User: My target is an ABM domain-containing protein from bacteria: MEIRKNETQLVCIARFIAKEGESDQLIKNLHALLLPTHQEGGCIRYELNQSIDNPHVITFIEKFYDQKTFDSHCNQKYIVDFFKGDKPDHVKEFDVSLHKEILK

My starting design is an 81-residue minibinder: MKEILRKAKKKLRALYKEIAREFRKSKQDEEARKKYVAKFREKAYDIKGQTHEEKNGSRYQPYFIQFIWDLGQELKKEFKK

A model of the two together, with the target as the first chain:
Amino acid sequence: MEIRKNETQLVCIARFIAKEGESDQLIKNLHALLLPTHQEGGCIRYELNQSIDNPHVITFIEKFYDQKTFDSHCNQKYIVDFFKGDKPDHVKEFDVSLHKEILK
Amino acid sequence: MKEILRKAKKKLRALYKEIAREFRKSKQDEEARKKYVAKFREKAYDIKGQTHEEKNGSRYQPYFIQFIWDLGQELKKEFKK
């Protein structure tokens, strides 16, 4: 992949708060998204994290080359199937926010 | 606000109201609750997919994911009242 202008790169923070007692299952379900996402040509970063202070808070830190590649990710079958199925039933709260990376 | 985002949200709210009306006419048991939440999700993601294919609509995909999830949660709360 050719190096692109960094000012168009997108950072997404997707935060999930698991229902009580369901964080391990949620993590397992979210972990399954890692390999397919890393194989997308536009994925620069896709990291799954658990909050130290509240283990029910699980966060993806994501970076994609541009808006187009990020939107392609959002429409991948494995992403769509996650939200259409019953896996969201482990989630108490969900939010997503987009950022452009501020470079050195 | 971009016109594409506004139009899609309007469609999603109309879908919410339609699904809620159908549930209120059902037995309103747990089986019906699961059925109508799944129906909402399926149809909502069809609407989201349509916005991805529209000119300039793709930049809103994560906000649609969030909005659909929020509406789904409101639907679940209504079904438990």

What is the site like?

Expert: It spans a helical stretch of the target, including Q67, D71, C74, N75, F83, K84, P88 and D89, and strand residues from K92 to L98. The structures and binding outcomes discussed here all come from computation rather than experiment.

User: I'm worried the binder mutation I65L might wreck binding. Should I be?

Expert: Yes, binding is predicted to worsen. Leucine moves the branch point of this helix 3 side chain, but neither the start nor the variant can be placed reliably on the target, so contacts offer no explanation. I65 stays.

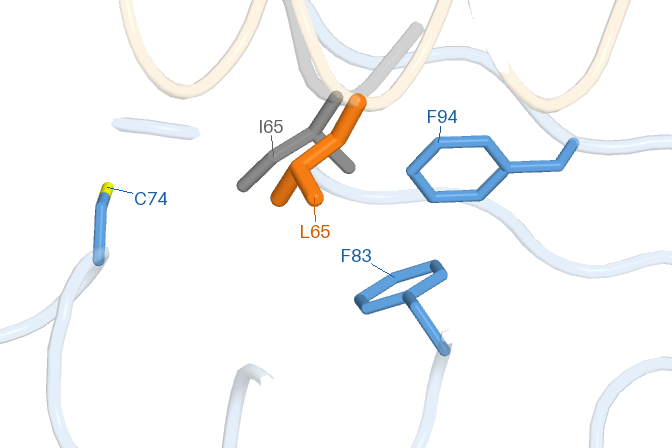
I65L, with the old side chain in gray, the new one in orange, and target residues C74, F83 and F94 in blue. Each close-up shows one of several predicted models, with close polar atoms joined by dashes; the text follows the consensus of the predictions, so the two can differ.

User: Does W69F strengthen binding?

Expert: Yes, it strengthens predicted binding. The binder now takes a well-defined position, with F69 on helix 3 resting against the target's P88, V91, E93 and F94. The smaller ring may fit this largely nonpolar patch better, though there are no reliable tryptophan contacts to compare. This becomes the best design so far.

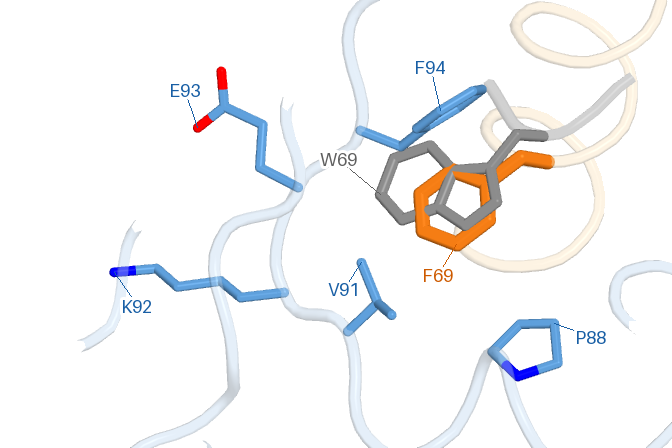
W69F beside target residues P88, V91, K92, E93 and F94.

User: Should R41E be avoided?

Expert: Yes, computed binding drops sharply. R41, on helix 2, lies against the target's K84, hydrogen bonds to the G85 backbone and forms a salt bridge with D89. Glutamate reverses the charge and probably repels D89, and the variant has no dependable placement. R41 stays.

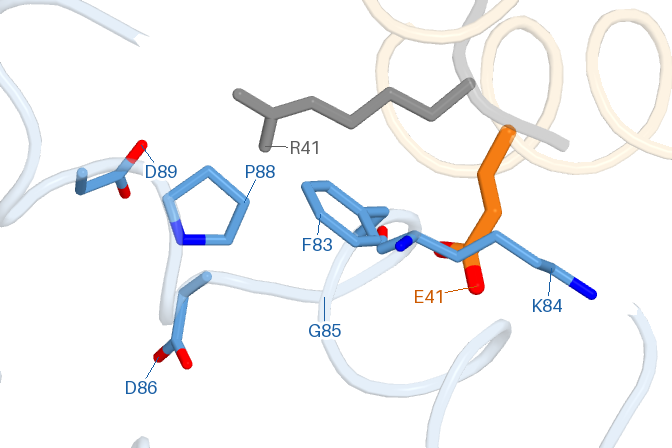
R41E laid onto the earlier design's pose, near target residues K84, G85 and D89.

User: How does K55H fare against the best design so far?

Expert: It is predicted to fare better, and is carried forward. Neither side chain at this loop position holds a lasting contact with the target, so the benefit may be indirect. Elsewhere, binder R41 now meets target P88, binder K48 hydrogen bonds to the target's C74 backbone, and binder H52 rests on target N75.

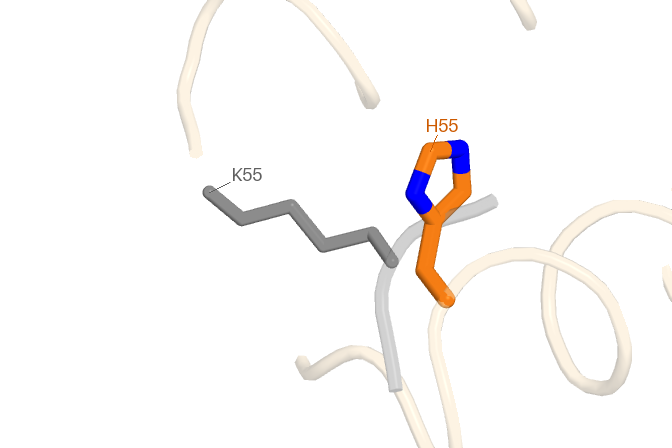
K55H, with no target residue close enough to draw.

User: Claim: R41Y and the best design so far bind about equally. True or false?

Expert: False; the variant is expected to bind far worse. Tyrosine still touches target K84 but gives up the P88 contact, the G85 backbone hydrogen bond and the D89 salt bridge. A like-charge pairing of binder K76 with target K19 also disappears, without making up the loss. Together with R41E, this suggests the position needs arginine's reach and positive charge, and R41 is retained.

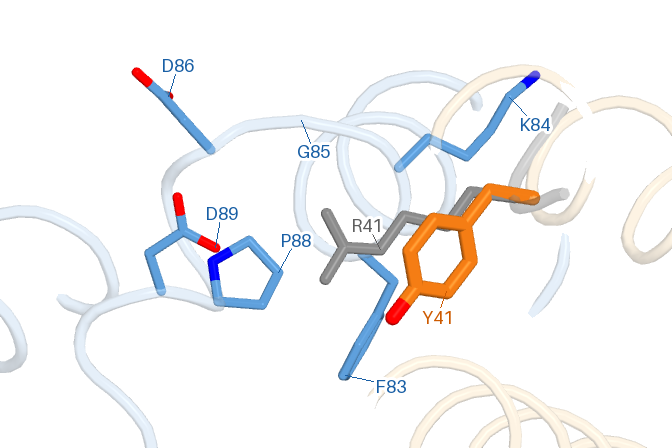
R41Y among target residues K84, G85, P88 and D89.

User: Rate S58P as positive, negative or null for affinity.

Expert: Negative, according to the prediction, so S58 stays. This loop serine only grazes target D71, and proline grazes Q67 and D71. The losses lie elsewhere: binder K48 and Q61 give up their hydrogen bonds to the target's C74 backbone and N75, respectively, and binder P62 leaves C74. Proline may force an awkward loop shape.

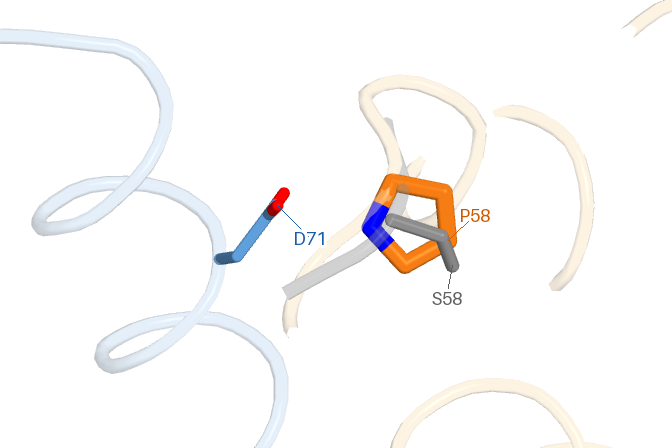
S58P next to target D71.

User: Should I worry that N56P might wreck binding?

Expert: No, it is predicted to enhance it. The loop asparagine has no persistent target contact, and proline just brushes target D71, but the backbone of neighboring binder G57 gains a hydrogen bond to D71. Proline restricts backbone rotation and may hold the loop in a shape that suits this bond. N56P joins the best design so far.

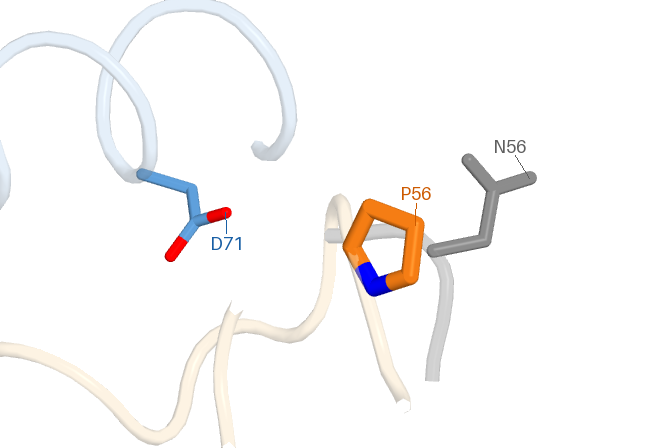
N56P next to target D71.

User: With P56 in place, does S58P strengthen binding?

Expert: No, modelled binding again gets weaker. Serine lightly touches target Q67 and D71, whereas proline presses on Q67. However, the hydrogen bonds from binder G57 to target D71 and from binder Q61 to target N75 are lost. In both backgrounds, proline here seems to disturb nearby polar contacts. S58 stays.

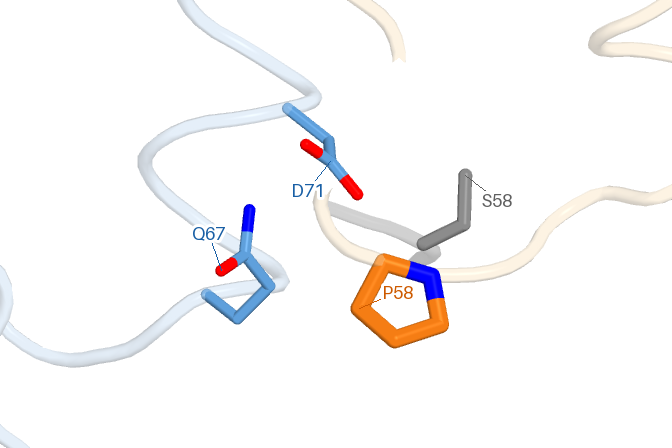
S58P beside target Q67 and D71.

User: Should D70K be avoided?

Expert: Not necessarily; it is predicted to be neutral. Either residue at this helix 3 position only skims target F94. Neither has a charged partner on the target, which may be why reversing the charge matters so little. D70 is kept.

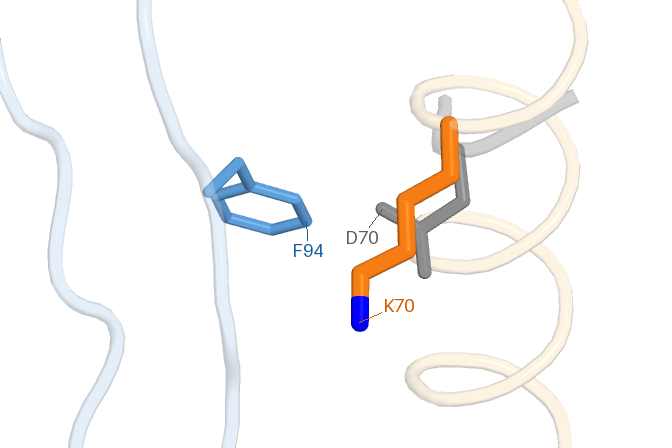
D70K near target F94.

User: How does R59K compare with the best design so far?

Expert: It fares about equally in the predictions. The loop arginine leans on target Q67, while the shorter lysine only brushes Q67 and L98. New hydrogen bonds, from binder H52 to target N75 and from the binder's S58 backbone to target Q67, may offset the looser contact. R59 remains.

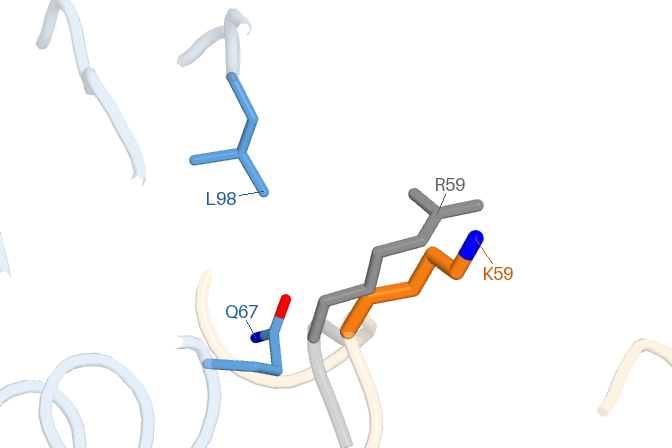
R59K with target Q67 and L98.

User: True or false: F64L and the best design so far bind about equally.

Expert: False; the variant is computed to bind better, and F64L is carried forward. Neither residue at this helix 3 position consistently touches the target, though binder H52 gains a hydrogen bond to target N75. That bond also appears with the neutral R59K, so contacts alone don't explain the gain. Leucine might suit the binder's own packing better.

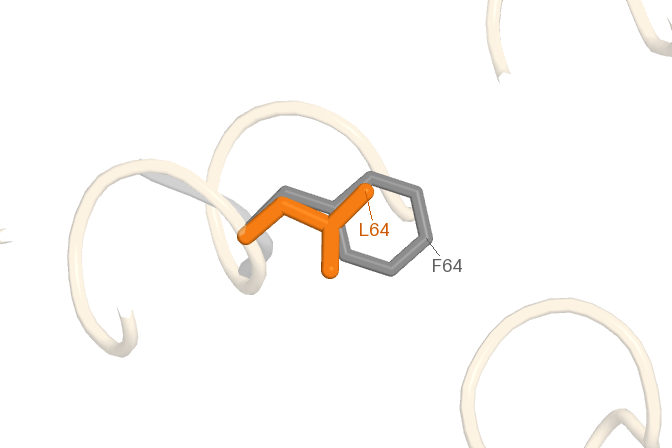
F64L, with no target residue near enough to show.

User: Is Q66I positive, negative or null for affinity?

Expert: Negative, the prediction suggests. Q66, on helix 3, lies along the target's strand at F94, D95 and V96 and hydrogen bonds to the V96 backbone. Isoleucine keeps the packing but cannot make that bond. Binder P62 also leaves target C74, and binder Q73 loses its hydrogen bond to the target's K92 backbone. Branching close to the backbone may shift how the helix sits. Q66 stays.

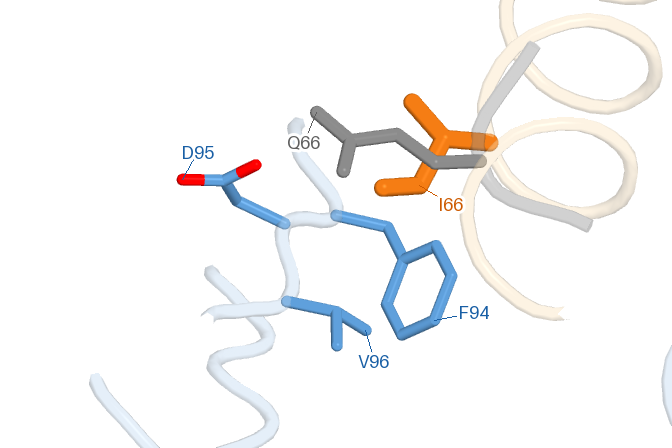
Q66I against target F94, D95 and V96.

User: I'm worried Y45A might wreck binding. Should I be?

Expert: No, it seems to leave predicted binding alone. Y45, on helix 2, covers target V80, F83 and K84, while alanine reaches only K84. Shifts elsewhere may compensate: binder H52 meets target D71, binder I65 meets target C74, and binder Q66 hydrogen bonds to the target's F94 backbone. Meanwhile, binder P62 and Q66 lose their packing against target C74 and V96, respectively. Y45 is kept.

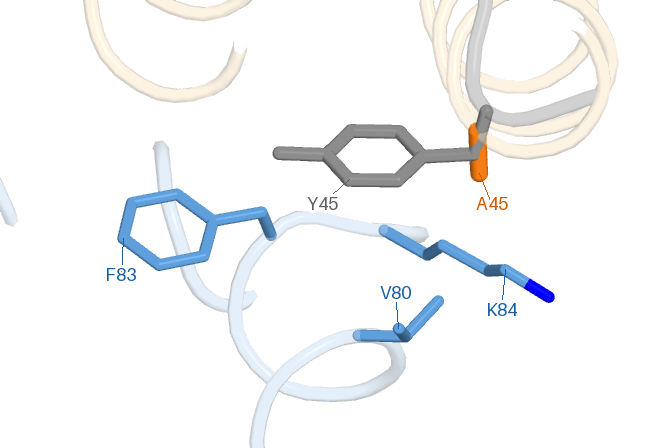
Y45A facing target V80, F83 and K84.

User: Does Q61Y strengthen binding?

Expert: No, computed binding stays about the same. Q61, on helix 3, touches target C74 and hydrogen bonds to N75, whereas tyrosine only grazes D71. Binder H52 gains packing against target D71 but loses its bond to N75. Binder K48 loses its bond to the target's C74 backbone, and binder P62 leaves target L98. The contacts don't explain why these losses cost so little. Q61 remains.

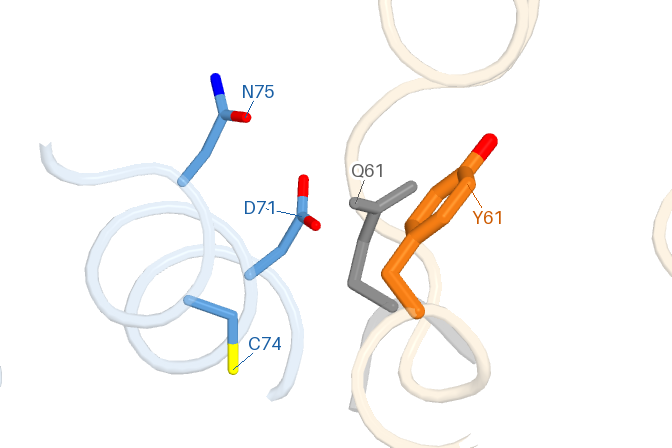
Q61Y near target D71, C74 and N75.

User: Should Q66L be avoided?

Expert: Not necessarily; its predicted effect is neutral. Leucine keeps contact with target F94 and V96 but loses D95 and the V96 backbone hydrogen bond. That bond therefore looks dispensable, and isoleucine's problem is more likely its shape. Q66 is retained.

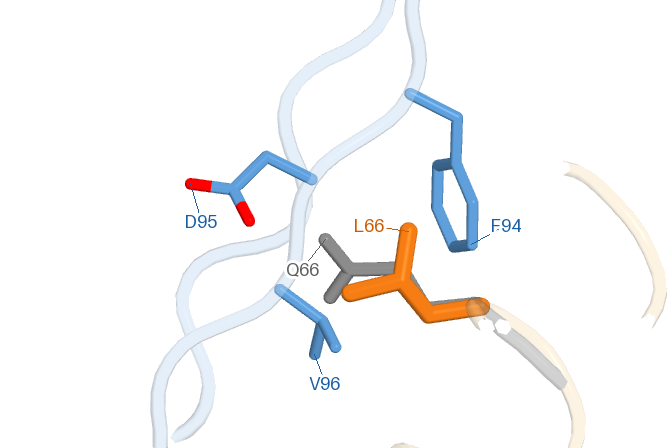
Q66L against target F94, D95 and V96.

User: How does F69I fare against the best design so far?

Expert: It is predicted to fare far worse. Isoleucine touches target F83 and F94 but loses the ring's contacts with P88, V91 and E93. Binder I65 leaves target F94, binder P62 leaves target C74, and binder H52 loses its hydrogen bond to target D71. New bonds from the binder's S58 backbone to target Q67 and D71 don't compensate. Since tryptophan also ranks below phenylalanine, this patch appears to prefer a flat ring of moderate size. F69 stays.

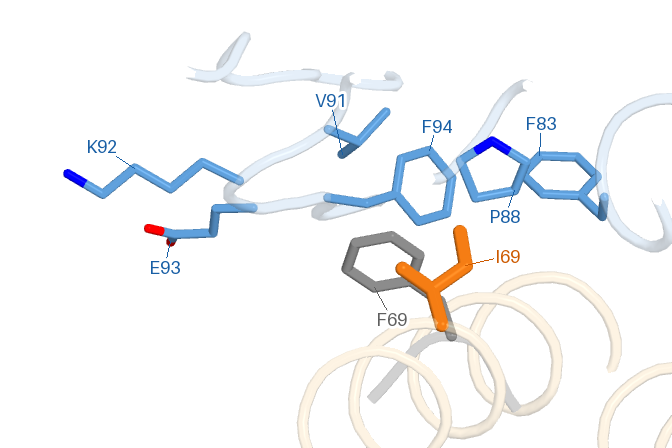
F69I among target residues F83, P88, V91, E93 and F94.

User: Which design is best overall?

Expert: The one carrying W69F, K55H, N56P and F64L. It is predicted to bind far better than the start, with a confidently modelled interface. Its sequence is: MKEILRKAKKKLRALYKEIAREFRKSKQDEEARKKYVAKFREKAYDIKGQTHEEHPGSRYQPYLIQFIFDLGQELKKEFKK

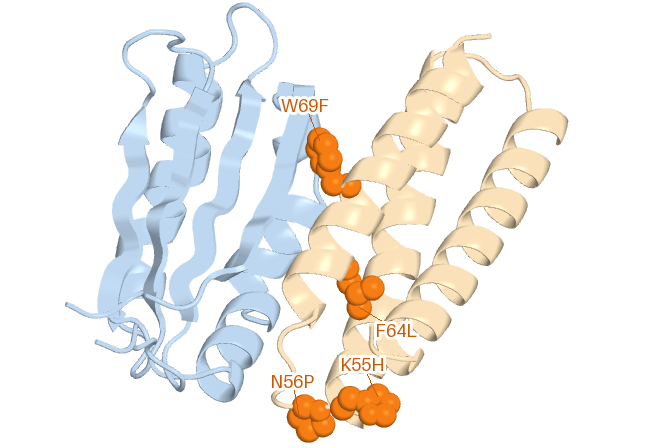
The whole final complex, with the target in pale blue, the binder in pale orange and side chains that differ from the start as orange spheres.

User: What does this target want from a binder?

Expert: The predictions most clearly favor phenylalanine at binder position 69, against target P88, V91, E93 and F94, and arginine at 41, reaching target D89 and the G85 backbone. Binder P62, Y63, I65 and Q66 cover a largely nonpolar surface including target F83, F94, V96 and L98, with leucine also tolerated at 66. The binder's polar K48 and H52 and its G57 backbone supply hydrogen bonds around target D71, C74 and N75.

They also favor binder H55, P56 and L64, which probably help indirectly, while Y45A, R59K, Q61Y and D70K each make little difference. They argue against glutamate or tyrosine at 41, proline at 58, isoleucine at 66, isoleucine or tryptophan at 69 and, at least in the starting design, leucine at 65.